# Side-chain replacements in a nanobody directed at a TF-B3 domain

The target is a TF-B3 domain-containing protein from Saliceae, possibly one domain of it: MENFTKKLDSTDVQRRLTLPENCLKDFPKDHEANLKFKDEEGQVWTFRCRVSPGRSSKPALSGDWFSFVRKKGLSTGDVIVIISDKEKDVAAGEHFKIKIKKSASTHHQN

The starting nanobody is: DVQLVESGGGLVQPGGSLRLSCAASESIGIFQPMAWYRQGPGEQRELVAVIITPAFTYYADSVKGRFTISRDNAKNMVYLLMSNLRPEDTAVYYCNRGGRKPWGQGTQVTVSS

Predicted complex (target, then binder):
């Protein structure tokens, strides 16, 4: 049971979710895949994963990401948690769960 | 620092199969790209396969349909299942994070009759 947790910044909310993992310098640019995420209400979202061009070469999630941000009312400072089950369900195409932690106190982090 | 140790190589006849293993000394991030490279005699090291997630993989054209990369994050393992092996697959195989130095010792795969 592995987690990825990120406090969203302005780029994440406005453009794409940047994943701050080290990336391969040799990974072919313009490769992408659609990844499926199930939220806490059971809705499935498809986020497009690409390795961004440029020196960072970090993976990033787009596709339905912006619709997800709007639907869930996400803002800078909100926290997302992505959970990878030990065994993915390849037949159903489900790979991840995504959870949101919205805080009433998010405003005083600024 | 994460250390990566390759194993599972050996001598195999053409058409055979091998499973290579890569053991990481600590947990690998769930979005950390992991890769297998290989270096044949007198050749430069080349990328063989990459896994970011089970749904986001890449294979060199020379191995598509014959090789499968996978990962088991709970065990800190990355695998390369090689099937229908050919003499040109003979190489030292390396597991790596991002194509960065230092490289491990690798594991030798030899495909010969």
């Amino acid at each position: 049971m592995e987690n990825f947790t990120k406090k969203l910044d302005s780029t994440d909310v406005q453009r794409r979710l940047t994943l701050p993992e080290n990336c391969l310098k040799d990974f072919p640019k313009d490769h992408e895949a659609n990844l499926k995420f199930k939220d806490e209400e059971g809705q499935v979202w498809t986020f497009r994963c690409r390795v961004s061009p440029g020196r960072s070469s970090k993976p990033a999630l787009s596709g339905d990401w912006f619709s997800f941000v709007r639907k869930k009312g996400l803002s800078t400072g909100d926290v997302i948690v992505i959970i990878s089950d030990k065994e993915k369900d390849v037949a159903a195409g489900e790979h991840f769960k995504i959870k949101i932690k919205k805080s009433a106190s998010t405003h005083h982090q600024n | 620092d994460v250390q990566l140790v390759e194993s599972g190589g050996g001598l195999v006849q053409p058409g055979g199969s091998l499973r290579l293993s890569c053991a990481a000394s600590e947990s690998i991030g769930i979005f950390q790209p992991m890769a297998w490279y290989r270096q044949g005699p007198g050749e430069q090291r080349e990328l063989v396969a990459v896994i970011i997630t089970p749904a986001f993989t890449y294979y060199a054209d020379s191995v598509k349909g014959r090789f499968t990369i996978s990962r088991d994050n709970a065990k800190n393992m990355v695998y390369l299942l090689m099937s229908n092996l050919r003499p040109e697959d003979t190489a030292v195989y390396y597991c790596n994070r991002g194509g960065r130095k230092p490289w491990g010792q690798g594991t030798q795969v030899t495909v010969s009759s």

The site combines a hydrophobic patch around target Phe4, Ile82 and Phe96 with the loop from target Asn22 to His31, which presents Leu24 and Phe27. The binder's CDR1 reaches both, while CDR2 lies mainly against the loop and nearby strands. Numbering is sequential along each chain, not by an antibody scheme, and replacements always refer to the binder. All structures are computed, and every statement about binding rests on prediction rather than measurement.

## CDR2 and its neighbouring loops

In round 1, as a result of p.Ile52Leu, predicted affinity toward the target is gained. Isoleucine touches only target Phe27, whereas leucine also reaches target Leu24. Moving the branch away from the backbone probably suits this hydrophobic pair, although the pose also shifts, adding contacts such as binder Ile30 with target Ile82. The variant becomes the running best.

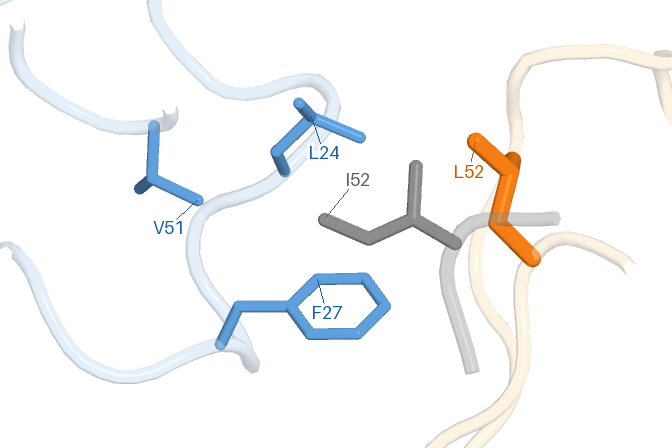
The p.Ile52Leu replacement beside target Leu24, Phe27 and Val51, with the old side chain gray, the new one orange and target residues blue. In every panel, a dashed line is a polar contact in that particular model; some don't hold up in repeat predictions, and the text doesn't count them.

In round 2, p.Ile30Leu, p.Thr53Ser and p.Phe56Tyr together are expected to weaken binding. Binder Leu30 loses target Asn3 and Phe4, Tyr56 loses target Glu32, and Ser53 still meets target Phe96. Thinner coverage of the hydrophobic patch may contribute, but the replacements cannot be separated, and none is kept.

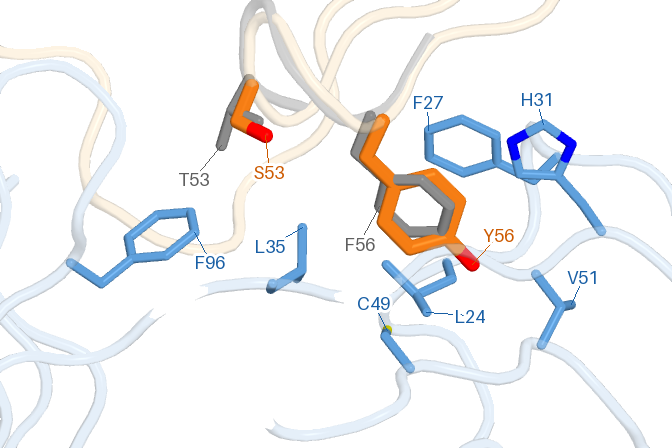
The p.Phe56Tyr and p.Thr53Ser replacements with target Leu24, Phe27, His31, Cys49 and Phe96.

Round 3 introduces p.Arg100Lys, which, put simply, makes the modelled binder stick about as tightly as before. Neither basic side chain holds a steady contact with the target, and the loss of a contact between binder Pro54 and target Glu94 has little apparent cost. The running best stands.

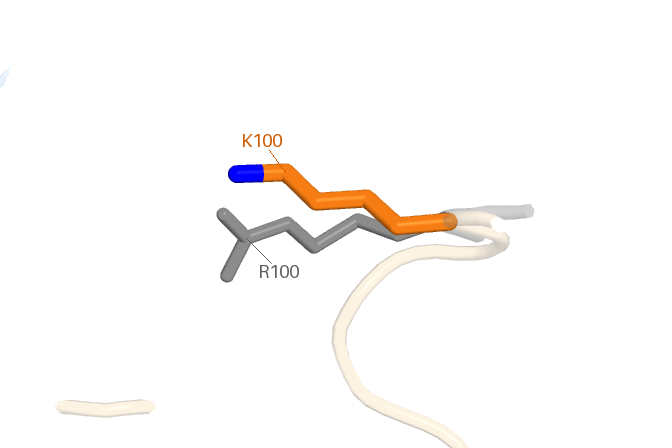
The p.Arg100Lys replacement, with no target residue near enough to be drawn.

In round 4, due to p.Phe56Met, p.Tyr58His and p.Gly99Ser, the predicted interaction is undermined. Binder Met56 gives up target Leu24 and Leu35, His58 gives up target His31, and Ser99 lacks even glycine's faint touch on target Lys25 and Asp26. The two large rings may cover this surface better than their substitutes. The set is discarded.

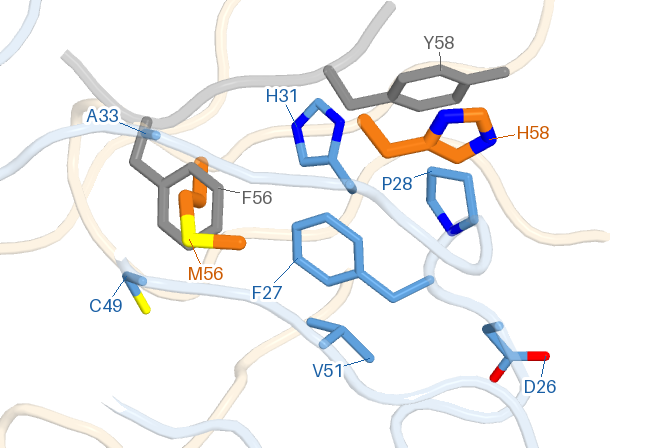
The p.Phe56Met and p.Tyr58His replacements near target Phe27, Pro28, His31 and Cys49.

In round 5, with p.Tyr58Asn and p.Gly98Asn in place, computed binding falls, so neither is retained. Binder Asn98 gains a hydrogen bond to the backbone of target Asn22 and keeps one to target Lys25, but loses glycine's bond to target Asp26. Binder Asn58, like histidine before it, fails to reach target His31. The new polar contact apparently does not repay these losses.

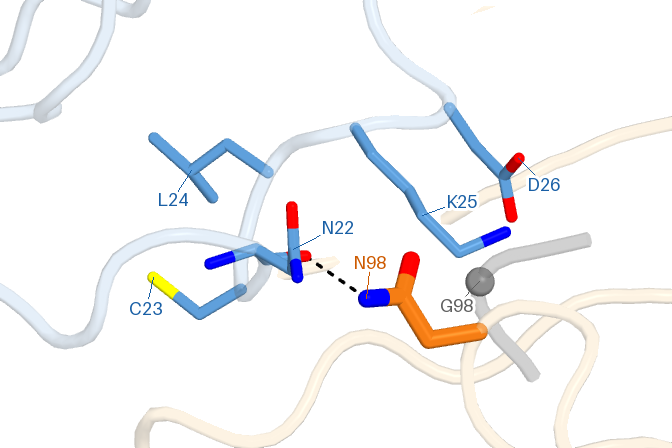
The p.Gly98Asn replacement alongside target Asn22 through Asp26.

## The hydrophobic face of CDR1 and CDR2

In round 6, combining p.Pro33Ala, p.Leu52Phe and p.Thr53Val strengthens predicted binding, and all three enter the running best. Binder Ala33 keeps proline's contacts with target Leu24 and Phe27 and forms a backbone-to-backbone hydrogen bond with target Cys23, plausibly because alanine has the amide hydrogen that proline lacks. Binder Phe52 still meets target Leu24 and Phe27, and Val53 offers target Phe96 a wholly nonpolar side chain. Binder Gly98 loses its bond to target Lys25. No single replacement can take the credit.

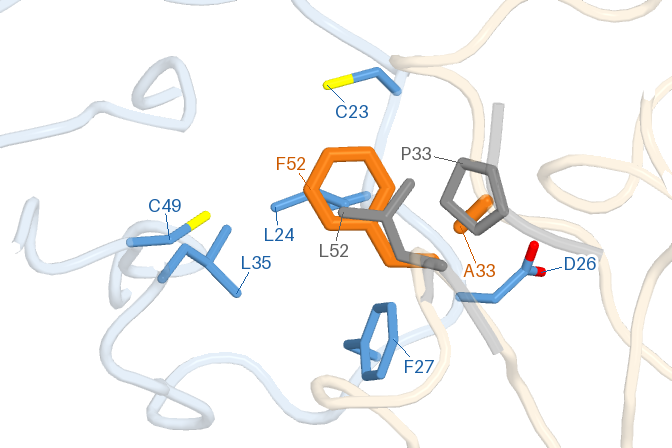
The p.Pro33Ala and p.Leu52Phe replacements near target Cys23, Leu24 and Phe27.

In round 7, as a result of p.Phe56Gly and p.Gly98Tyr, much of the predicted affinity is lost. The complex cannot be placed reliably, so the new contacts are unknown. Glycine removes a ring that spanned target Leu24, His31, Glu32, Ala33 and Cys49, while tyrosine adds bulk where the binder backbone bonded to target Asp26. Either could be responsible, and both are dropped.

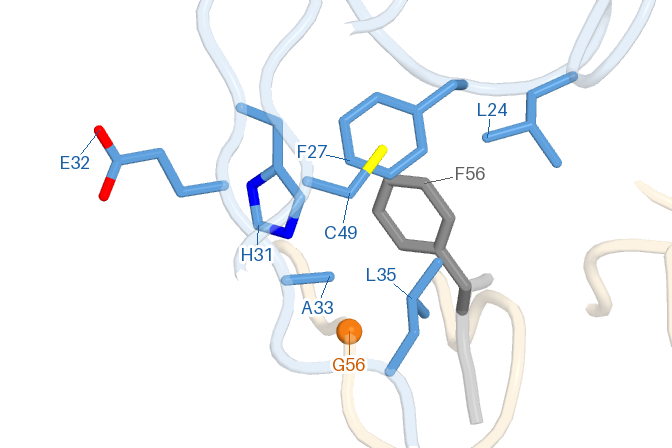
The p.Phe56Gly replacement with target Leu24, His31, Glu32, Ala33 and Cys49.

In round 8, p.Gly29Lys, p.Ile30Tyr and p.Phe56Leu are expected to weaken binding severely, and the model finds no dependable arrangement. Binder Gly29 had only grazed target Glu2, but Ile30 bonded to that residue through its backbone and lay against target Phe4 and Ile82. Tyrosine may be too large there, and leucine may underfill the space left by binder Phe56. The running best is unchanged.

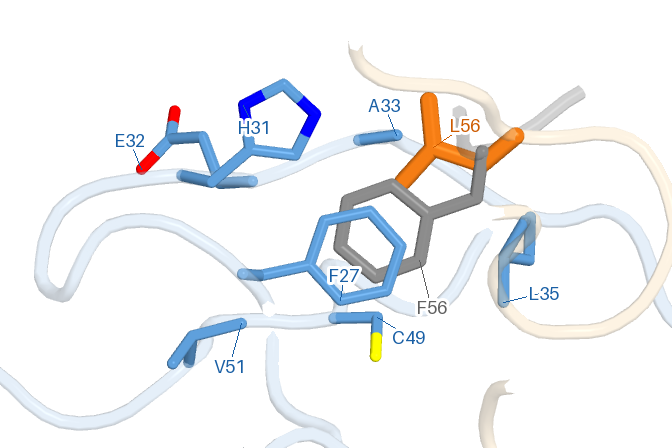
The p.Phe56Leu replacement, laid onto the earlier design's pose, near target Phe27, His31, Ala33 and Cys49.

Round 9 brings p.Phe31Val, p.Phe52Thr and p.Gly98Arg, which, put simply, make the modelled binder stick far less tightly. Its position again becomes uncertain. Binder Phe31 had covered target Phe4, Leu19, Ile82 and Phe96, and Phe52 had covered target Leu24 and Phe27. Short, β-branched substitutes may reach neither patch well, while arginine may crowd target Asp26 despite its opposite charge. None is carried forward.

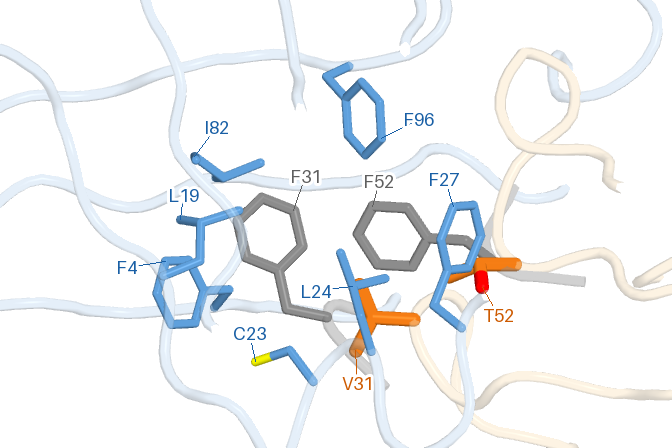
The p.Phe31Val and p.Phe52Thr replacements among target Phe4, Leu19, Leu24, Phe27 and Phe96.

## The margins of the interface

In round 10, due to p.Val50Phe, the predicted interaction is badly undermined. Valine touches target Asp26 and Phe27, whereas phenylalanine keeps only the latter. The pose shifts, bringing binder Phe52 to target Cys49 and Pro59 and breaking the bond between binder Ala33 and target Cys23. The ring probably needs more room than this position offers, and valine stays.

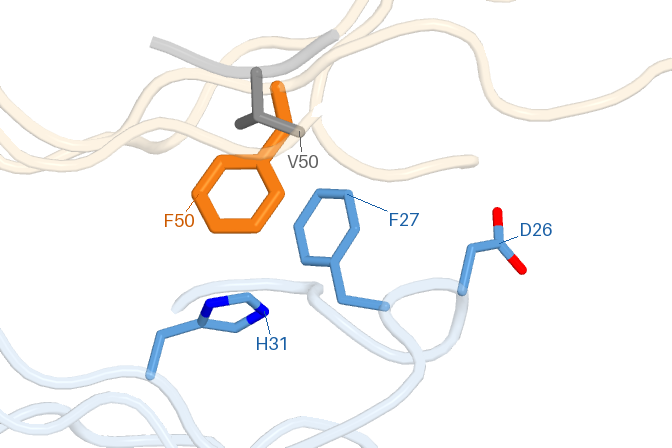
The p.Val50Phe replacement beside target Asp26, Phe27 and His31.

In round 11, with p.Thr57Lys in place, computed binding falls sharply. The backbone of binder Thr57 hydrogen-bonds to target His31, but lysine has no lasting contact. The binder moves much as in the previous round, again losing its bond to target Cys23. Threonine may help hold the local backbone in a suitable shape, and it is kept.

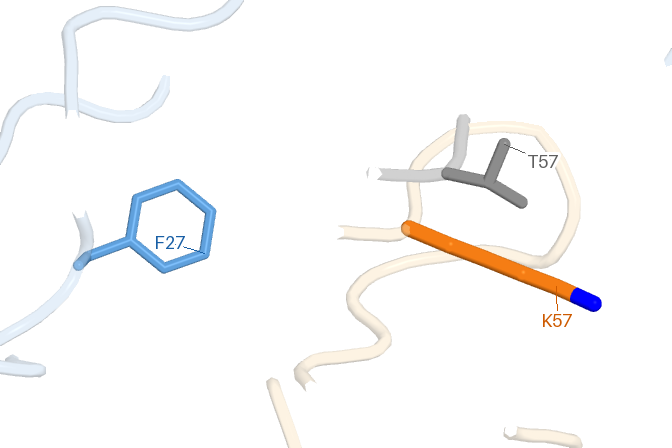
The p.Thr57Lys replacement, shown with target Phe27.

In round 12, the pair p.Gly29Leu and p.Arg100Asn greatly weakens predicted binding and is discarded. Neither new side chain engages the target steadily, yet the pose shifts and the bond to target Cys23 disappears. Direct contacts do not explain this, although CDR1 may need the flexibility of binder Gly29.

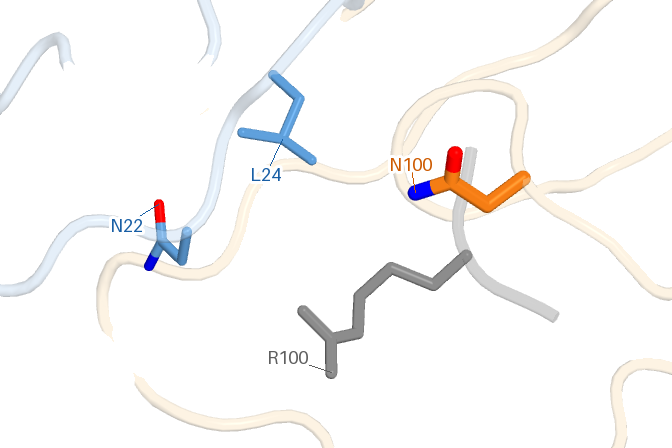
The p.Arg100Asn replacement with target Asn22 and Leu24.

## Around target Phe4, Leu24 and Phe27

In round 13, as a result of p.Phe31Leu and p.Phe52Leu, predicted affinity is gained, giving a new running best. Binder Leu31 keeps target Phe4 and Phe96 but releases target Leu19 and Ile82, while Leu52 retains target Leu24 and Phe27. Binder Ile30 now bonds backbone to backbone with target Glu2, and binder Gln32 bonds to the backbone of target Cys23. The smaller side chains may let CDR1 settle more closely, though their separate contributions are unknown.

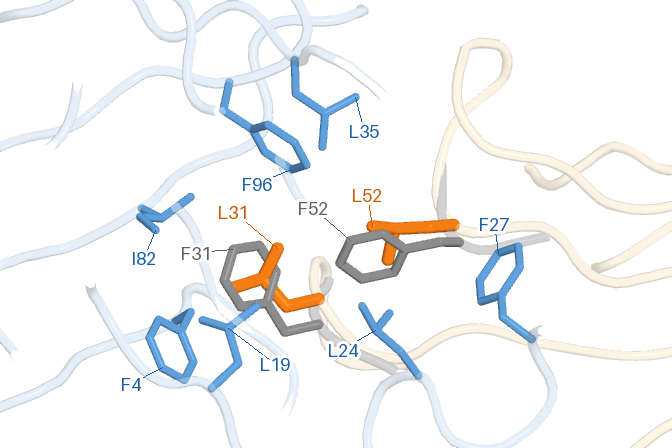
The p.Phe31Leu and p.Phe52Leu replacements among target Phe4, Leu24, Phe27 and Phe96.

In round 14, p.Leu31Asn, p.Ala35Pro and p.Leu52Phe are expected to weaken binding greatly. Binder Asn31 leaves target Phe4 and Phe96 and merely brushes target Cys23, and both newly gained hydrogen bonds vanish. Binder Pro35 and Phe52 keep their predecessors' partners. A polar amide probably suits the aromatic patch poorly, though proline could also strain the backbone. The set is rejected.

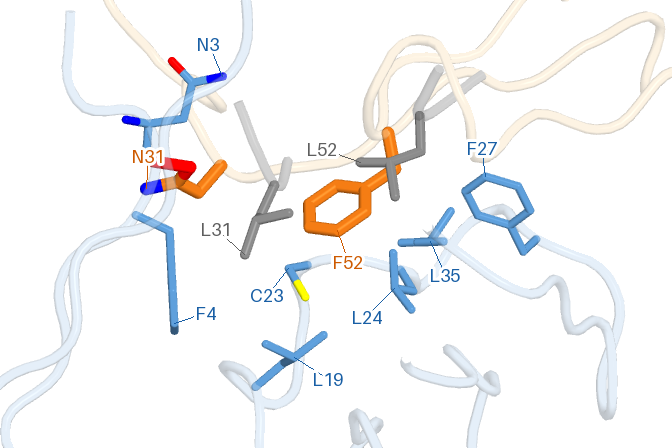
The p.Leu31Asn and p.Leu52Phe replacements with target Phe4, Cys23, Leu24 and Phe27.

Round 15 tests p.Ala33Pro and p.Phe56Leu, which, put simply, make the modelled binder stick much less tightly. The pose shifts, and binder Pro33 touches only target Asn22, without the bond to target Cys23. Binder Leu56 loses target Leu24, Phe27 and Ala33. Backbone pairing and hydrophobic coverage suffer together, so either may matter, and neither replacement is kept.

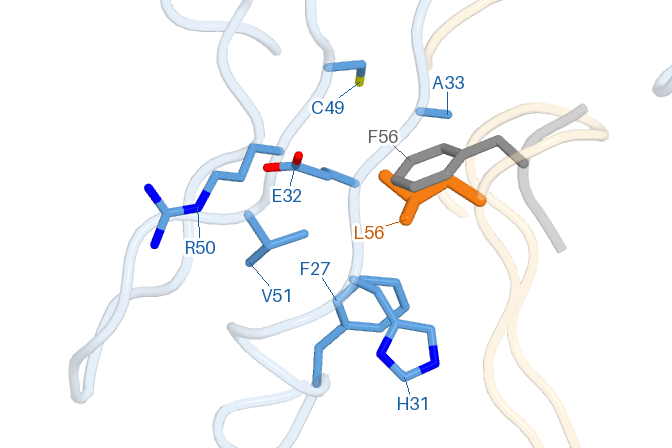
The p.Phe56Leu replacement near target Phe27, His31, Glu32 and Cys49.

In round 16, due to p.Val50Ala, the predicted interaction is essentially undisturbed. Alanine keeps target Phe27 but loses target Asp26, and binder Gln32 loses its bond to target Cys23. New contacts from binder Phe56 to target Leu35 and Val51 may compensate. This position seems to tolerate shrinking better than enlargement, but the running best retains valine.

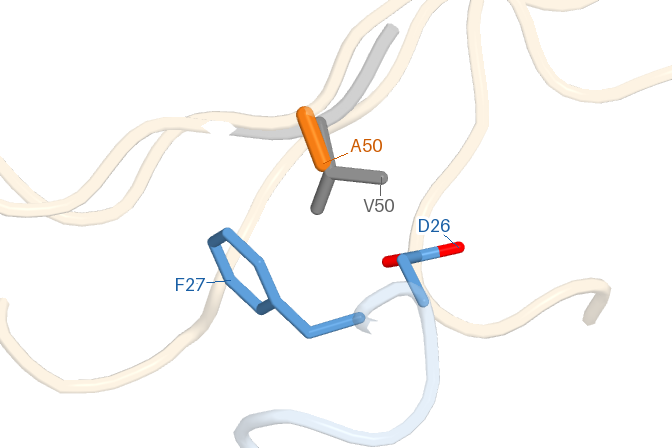
The p.Val50Ala replacement beside target Asp26 and Phe27.

## The interface as a whole

The best design overall comes from round 13 and carries p.Phe31Leu, p.Pro33Ala, p.Ile52Leu and p.Thr53Val. It is predicted to bind far better than the starting nanobody, with a confidently modelled interface.

Its sequence is: DVQLVESGGGLVQPGGSLRLSCAASESIGILQAMAWYRQGPGEQRELVAVILVPAFTYYADSVKGRFTISRDNAKNMVYLLMSNLRPEDTAVYYCNRGGRKPWGQGTQVTVSS

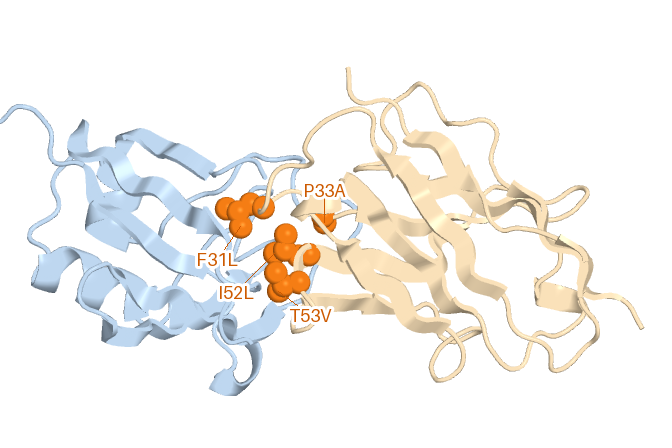
The whole final complex, with the target pale blue, the binder pale orange and side chains that differ from the start as orange spheres.

The predictions favor nonpolar side chains of fitting size on both hydrophobic surfaces. Binder Ile30, Leu31 and Val53 cover the patch around target Phe4, Ile82 and Phe96. Target Leu24 and Phe27 take leucine at binder position 52, where phenylalanine also appears workable, with valine or alanine at position 50. The rings of binder Phe56 and Tyr58 extend the interface toward target His31; every variant replacing either fares worse in the models, although always alongside other changes.

The predictions also favor backbone hydrogen bonds from binder Ile30, Ala33, Thr57 and Gly98 to target Glu2, Cys23, His31 and Asp26, respectively. They argue most directly against phenylalanine at binder position 50 and lysine at 57. Less certainly, because these changes occur only in combinations, they advise avoiding proline at 33, a short or polar residue at 31, and larger residues in place of binder Gly29 and Gly98.